# Substitutions in a minibinder against a PTS IIA component

The starting design is a helical minibinder of 93 residues, set against a largely helical face of its target, the IIA component of a mannose/fructose/sorbose family PTS system from Bacillota.

Target sequence: MIGLLVTGHANFGSGITSSVNLIAGEQEDYRYVDFLPTYSLEDLSRELNKALDDLKDCEHILVFADLVGGTPFRTAVEVGYPRGNVTVIGGTNLPMLLEVSMTRKFEDDVEELVKTALQTGSEQVLKYEFQAVQQEECEDGI

Starting design: SEAAREALGQIRRLLSVVAETPRTNGGEIPHDALRFILQRVTYLSRNLDRAQRREVVDQMRAAFRAGPLSPEARRIARRGLREVLTVKSKVDQ

Here is the predicted structure of the unmutated complex.
Amino acid sequence: MIGLLVTGHANFGSGITSSVNLIAGEQEDYRYVDFLPTYSLEDLSRELNKALDDLKDCEHILVFADLVGGTPFRTAVEVGYPRGNVTVIGGTNLPMLLEVSMTRKFEDDVEELVKTALQTGSEQVLKYEFQAVQQEECEDGI
Amino acid sequence: SEAAREALGQIRRLLSVVAETPRTNGGEIPHDALRFILQRVTYLSRNLDRAQRREVVDQMRAAFRAGPLSPEARRIARRGLREVLTVKSKVDQ
């Protein structure tokens, strides 16, 4: 099983996880760590290590951070590197997490999961384009 | 093509989520999860030709039959089938 760890500034981890739980249901092998305003770097490192330890039975761990190059991202790289089974992703949005949360039990290839997470995340970043009035004609074959 | 093969693989995984939820969850998949999955299936179907899209529709019907659907889930499912059948395909252009 591929484990998930979500981290970011303030309540990014807990906040986005509440949406994942609502939409995709309760998640196994899933942790989050909030980089709260009161945290030192040492506090963040300790909490990230604790979360990674909780996931140590997973064959691989995907860490989803809010901002590329931000403190949660950099710290996750630092604590994850010695473990040899950690991949860190930044620029996380809800579509990325939904894709991986729901499909990871059907895919053992980490690189494939990462690829689809990145594809889905970018595909869902859209500006709605208002259009002229449309006529809709549909036949339903169910 | 490589793009079509990748799309079909991703669609298979997405539809496995739909098929497995009725048996393992003891209930139906949440409606917004179903909407999300079917939007993904429609988007990926842009890489498929017409014959392949018909195969996807058959797979979708099979996944929907894996368990009972509420009236709202049936409406979402019907919309998803229609959208795959009518998607503007990159291959058909």

The binder's first helix lies along target Met102, Thr103 and Phe106. Its second places Phe36 against a mostly hydrophobic patch and Arg40 between target Glu99 and Glu123, while the later helices meet the target's C-terminus. However believable, the structures and binding effects described here are computed, not measured. Each trial modifies the incumbent, the best design so far.

## Arg13→Glu

Problem: What does Arg13→Glu, a charge reversal in helix 1, do?

Solution: Predicted binding is greatly reduced. Arginine rests on target Phe106 and forms salt bridges with Glu107 and Glu112, whereas the variant cannot be placed reliably. Those acidic neighbours probably repel glutamate.

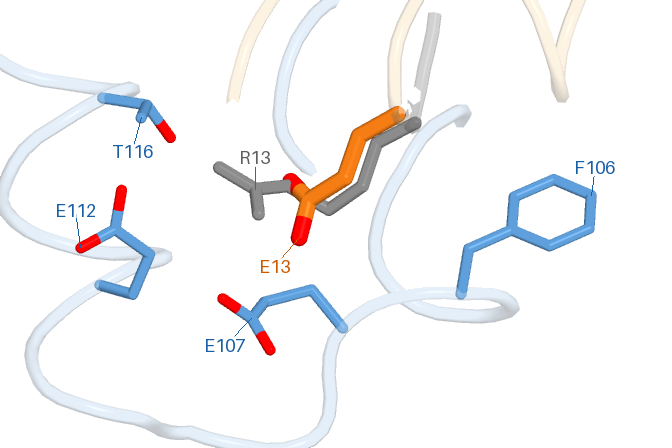
Arg13→Glu, with the old side chain gray, the new one orange, and target Phe106, Glu107 and Glu112 blue. These views use one predicted model apiece and draw its polar contacts as dashes; the text counts only contacts that most of the models share.

## Arg61→Leu

Problem: How does Arg61→Leu in helix 3 fare?

Solution: It ranks far worse, and its binding position is uncertain. Leucine cannot reproduce arginine's hydrogen bond to the backbone of target Gly141, although that contact alone hardly explains so large an effect.

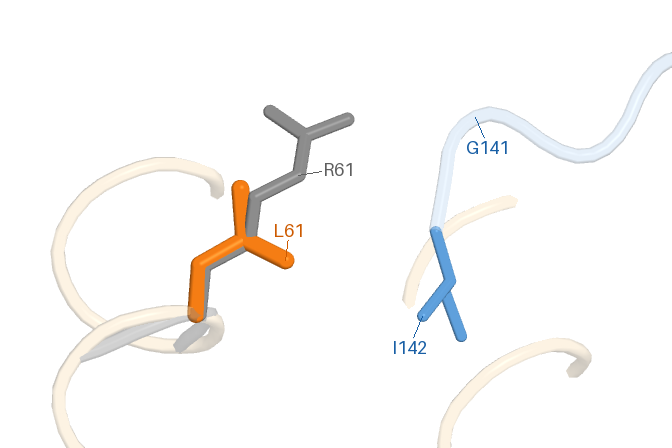
Arg61→Leu, overlaid on the earlier pose, beside target Gly141 and Ile142.

## Pro30→Asn

Problem: What follows from Pro30→Asn, in the loop before helix 2?

Solution: The modelled interface improves, making this the incumbent. Proline only grazes target Ile23, while asparagine settles against it, perhaps because the loop is freed from proline's rigid ring.

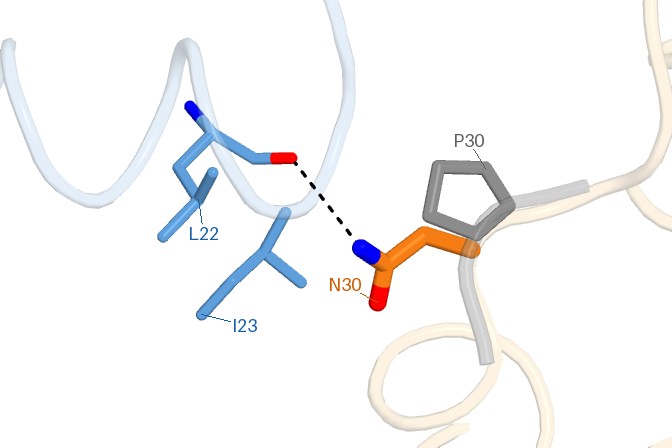
Pro30→Asn near target Leu22 and Ile23.

## Ser16→Phe + Phe36→Ser

Problem: What happens when Ser16→Phe + Phe36→Ser moves an aromatic ring from helix 2 to helix 1?

Solution: The pair comes out far behind in the prediction, without a dependable pose. In the incumbent, Ser16 touches target Phe106, and Phe36 covers target Pro95, Leu98, Glu99, Met102 and Thr120. Uncovering that patch is a plausible cause, but the substitutions are not tested separately.

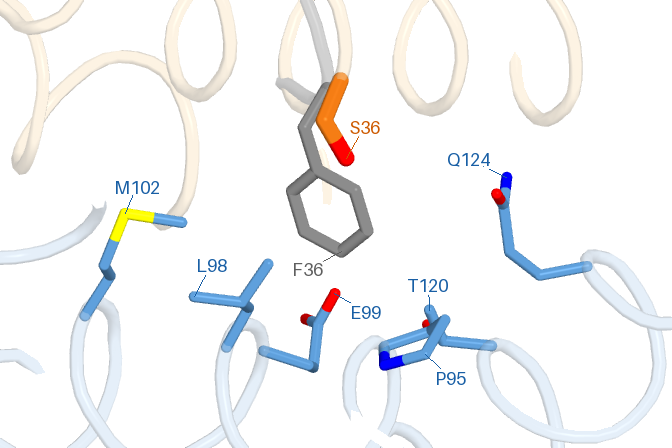
Phe36→Ser, overlaid on the earlier pose, with target Pro95, Leu98 and Met102.

## Arg13→Tyr

Problem: How does the aromatic substitution Arg13→Tyr compare?

Solution: It is predicted to bind far worse, and no clear arrangement emerges. Tyrosine gives up the salt bridges to target Glu107 and Glu112, and its bulky ring may fit poorly beside target Phe106.

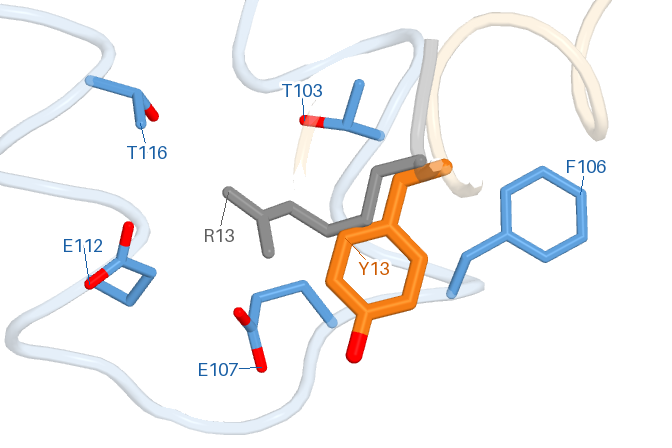
Arg13→Tyr among target Phe106, Glu107 and Glu112.

## Arg40→Ile

Problem: What is the effect of Arg40→Ile in helix 2?

Solution: The modelled interface deteriorates sharply, leaving the binder's placement in doubt. Arginine pairs with target Glu99 and Glu123 and hydrogen-bonds to Thr120. Nonpolar isoleucine presumably leaves these groups short of a partner.

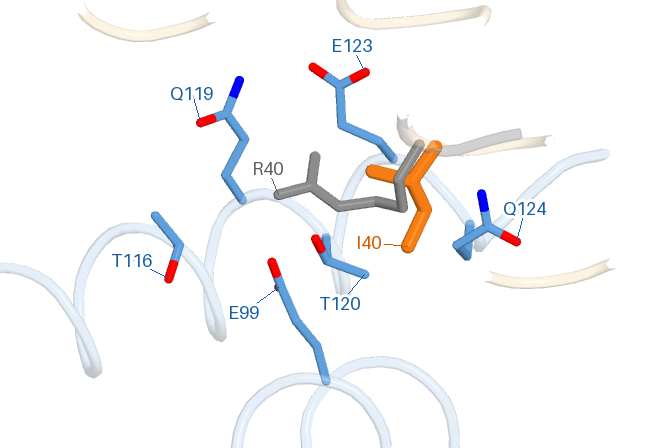
Arg40→Ile facing target Glu99, Thr120 and Glu123.

## Asn30→Ser + Arg40→Lys

Problem: Where does Asn30→Ser + Arg40→Lys rank?

Solution: Predicted binding is essentially unchanged, so the incumbent stays. Serine trades asparagine's packing against target Ile23 for a hydrogen bond to its backbone. Lysine loses the salt bridge to target Glu99 but still bonds with Thr120 and Glu123, suggesting that another long, positive side chain can serve here.

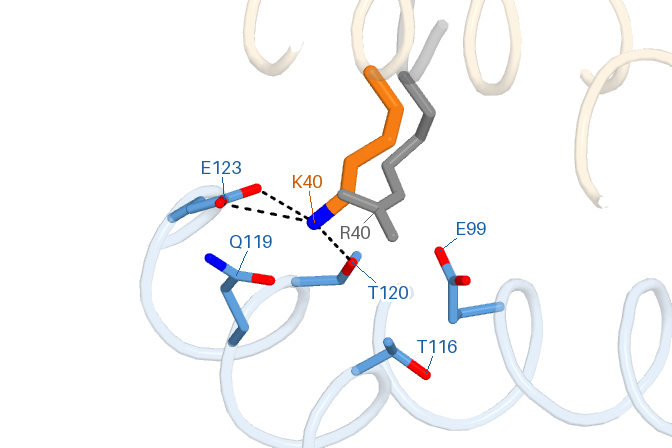
Arg40→Lys with target Glu99, Thr120 and Glu123.

## Phe36→Asp + Arg40→Thr

Problem: How does helix 2 respond to Phe36→Asp + Arg40→Thr?

Solution: The variant ranks far worse and has no trustworthy placement. It gives up the ring against target Leu98 and Met102 and the positive charge between target Glu99 and Glu123, while adding an acid nearby. Either substitution could be responsible.

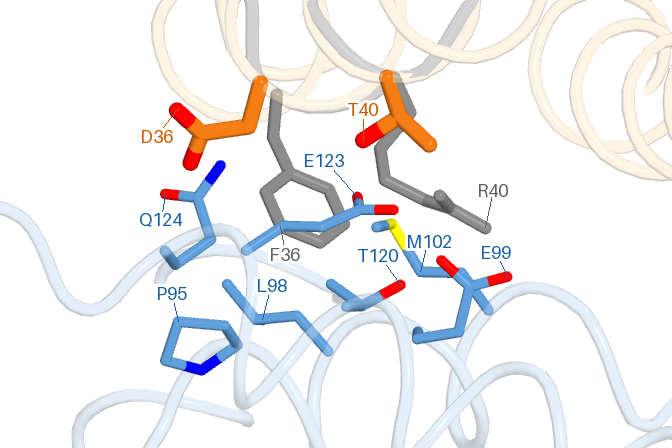
Phe36→Asp + Arg40→Thr, overlaid on the earlier pose, with target Leu98, Glu99, Met102 and Glu123.

## Asn30→Ser

Problem: What does Asn30→Ser do alone?

Solution: It comes out about level in the prediction, and Asn30 is kept. Like asparagine, serine lies against target Ile23, and it adds a hydrogen bond to that residue's backbone. Either small polar side chain seems to suit the loop.

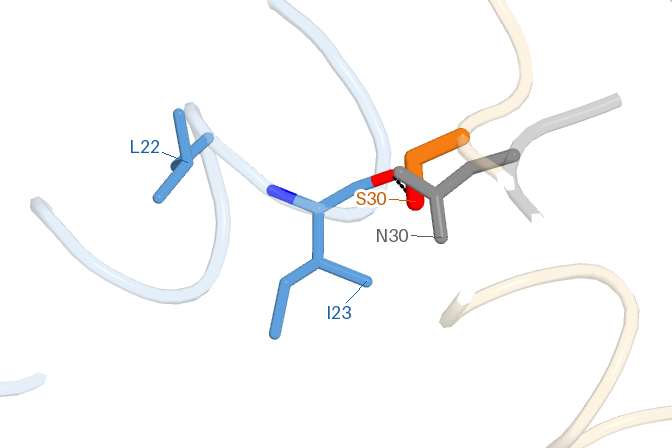
Asn30→Ser beside target Leu22 and Ile23.

## Gln10→Arg

Problem: What comes of Gln10→Arg in helix 1?

Solution: Predicted binding is greatly improved, and the variant becomes the incumbent. Arginine keeps glutamine's packing against target Thr116 and hydrogen bond to Gln119, adding a salt bridge to Glu99 and a hydrogen bond to Thr120. Its reach and charge probably both help. Nearby, binder Leu14 now meets target Glu99 and Thr103, while binder Arg13 leaves target Glu112 and touches Thr103.

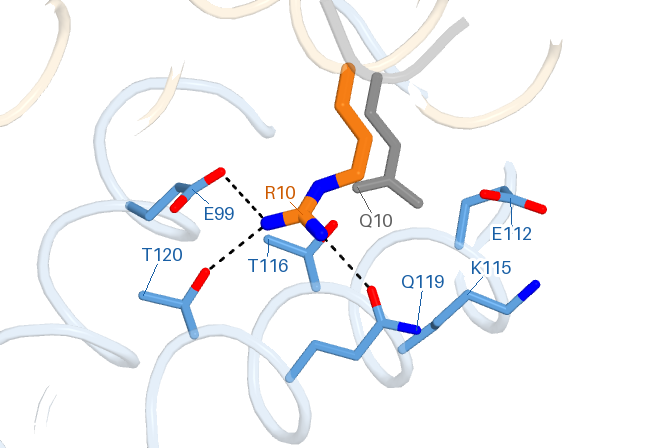
Gln10→Arg among target Glu99, Thr116, Gln119 and Thr120.

## Arg10→His

Problem: Does Arg10→His alter the ranking?

Solution: It ranks worse. Histidine still touches target Thr116, but its link to Glu99 is a hydrogen bond instead of a salt bridge, and the bonds to Gln119 and Thr120 disappear. Binder Leu14 also loses its contacts. A shorter, mostly neutral side chain apparently cannot span this site.

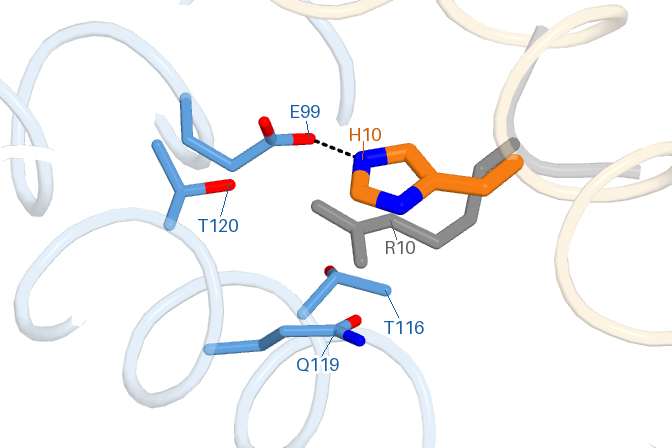
Arg10→His with target Glu99, Thr116, Gln119 and Thr120.

## Phe36→Asn

Problem: How does the polar substitution Phe36→Asn fare?

Solution: The modelled interface deteriorates greatly. The ring's broad contact with target Pro95, Leu98, Glu99, Met102 and Gln124 shrinks to a hydrogen bond with Gln124, probably a poor exchange for buried hydrophobic surface. Helix 1 contacts also shift: binder Arg10 switches its salt bridge from target Glu99 to Glu123, and binder Arg13 leaves target Thr103 and Phe106 for Glu112.

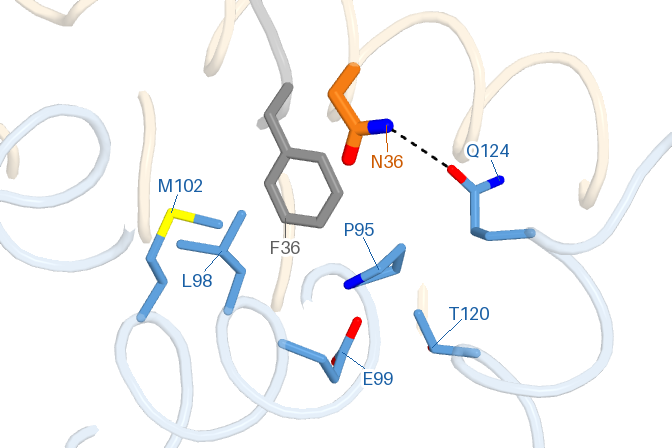
Phe36→Asn near target Pro95, Leu98, Met102 and Gln124.

## Phe36→Val

Problem: What about the nonpolar substitution Phe36→Val?

Solution: This too is predicted to bind far worse. Valine makes no lasting contact with the patch that phenylalanine covers, and binder Arg10 loses its packing against target Thr116. The position seems to need size as well as hydrophobicity.

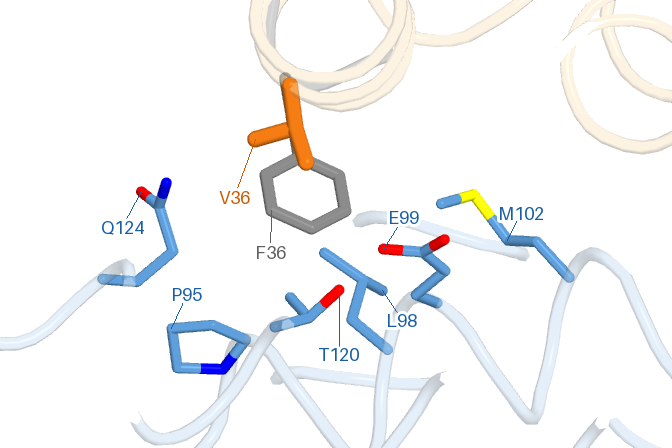
Phe36→Val opposite target Pro95, Leu98 and Met102.

## Asn30→Val

Problem: What does Asn30→Val do in the loop?

Solution: It falls far behind in the prediction, with no settled binding mode. Asparagine's contact with target Ile23 does not explain this, since valine could also pack there. Branching close to the backbone may disturb the loop's shape.

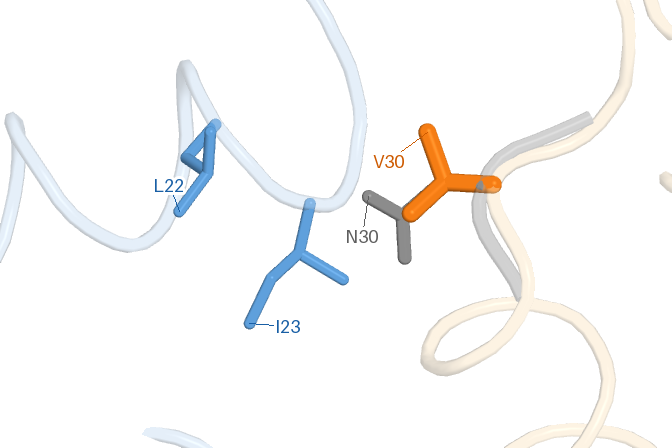
Asn30→Val next to target Leu22 and Ile23.

## Ala3→Ser + Val17→Leu

Problem: How does Ala3→Ser + Val17→Leu in helix 1 compare?

Solution: Predicted binding is sharply reduced, and the pose becomes unreliable. Binder Ala3 has no persistent target contact, whereas Val17 nestles against target Met102, Thr103 and Phe106. The larger leucine may crowd that spot, though an effect of serine cannot be excluded.

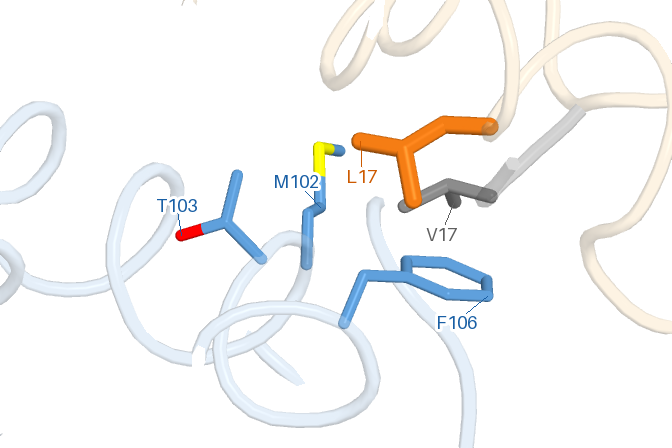
Val17→Leu with target Met102, Thr103 and Phe106.

## Arg10→Val

Problem: What results from Arg10→Val?

Solution: The design ranks far worse. Valine keeps contact with target Thr116 but loses Glu99, Gln119 and Thr120, and binder Leu14 disengages. Binder Arg13 regains its salt bridge to target Glu112, and binder Asn30 bonds to the backbone of target Leu22, apparently too little to replace arginine's polar network.

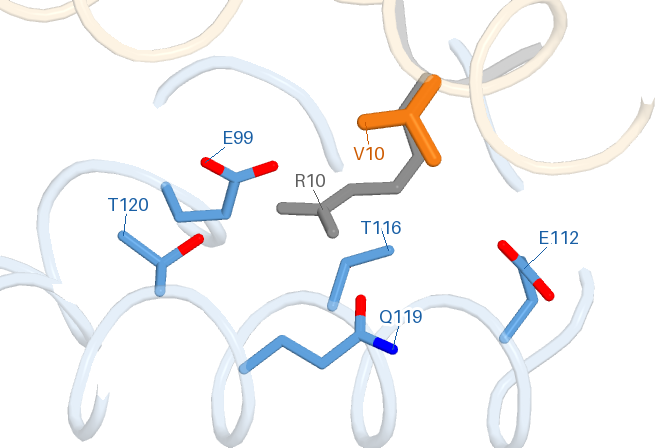
Arg10→Val beside target Glu99, Thr116, Gln119 and Thr120.

## Arg13→Asn + Tyr43→Ile

Problem: What is the effect of Arg13→Asn + Tyr43→Ile, in helices 1 and 2?

Solution: The pair comes out ahead in the prediction and becomes the incumbent. Asparagine preserves the packing against target Thr103 and Phe106, with a hydrogen bond replacing the salt bridge to Glu107. Isoleucine only brushes target Glu123, on which tyrosine rests, and binder Arg10 gains a hydrogen bond to target Thr116. Neither substitution can be credited alone, but position 13 evidently can do without a positive charge in this setting.

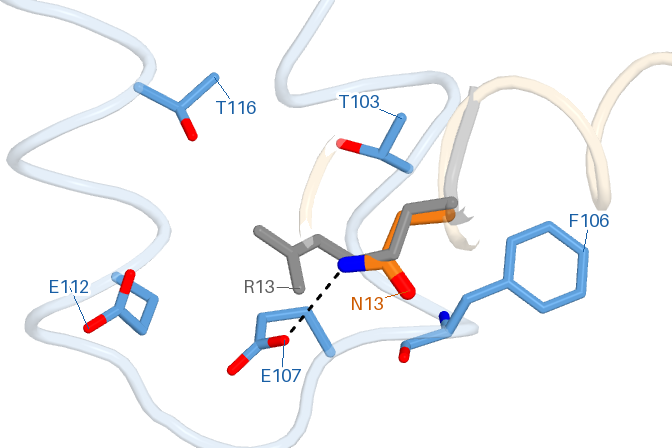
Arg13→Asn among target Thr103, Phe106 and Glu107.

## The resulting design

The best design overall carries Gln10→Arg + Arg13→Asn + Pro30→Asn + Tyr43→Ile. It is predicted to bind far better than the start, with a confidently modelled interface.

Final sequence: SEAAREALGRIRNLLSVVAETPRTNGGEINHDALRFILQRVTILSRNLDRAQRREVVDQMRAAFRAGPLSPEARRIARRGLREVLTVKSKVDQ

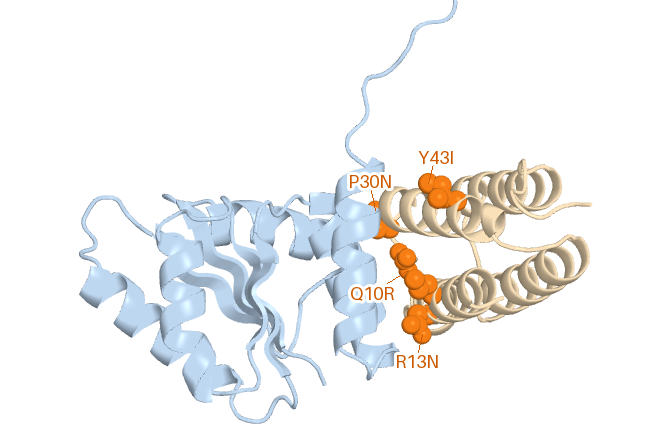
The final complex, with the target pale blue, the binder pale orange, and side chains that differ from the start as orange spheres.

## What this target wants from a binder

The predictions favor a hydrophobic centre bordered by positive charge. Binder Phe36 supplies a large ring over target Pro95, Leu98 and Met102, and compact binder Val17 fits beside target Phe106. Long, positive side chains at binder positions 10 and 40 complement the region around target Glu99, Thr120 and Glu123. Arginine does best among those tried at 10, and lysine appears tolerable at 40.

Toward the edges, the predictions favor asparagine or serine at binder position 30, and at 13 a side chain that rests on target Phe106 while donating a hydrogen bond to Glu107. They argue against shrinking binder Phe36, against short nonpolar residues at 10 or 40, and against valine at 30 or glutamate or tyrosine at 13. Leucine at 61 is also disfavored in the starting design, although binder Arg61 lies outside the final modelled interface.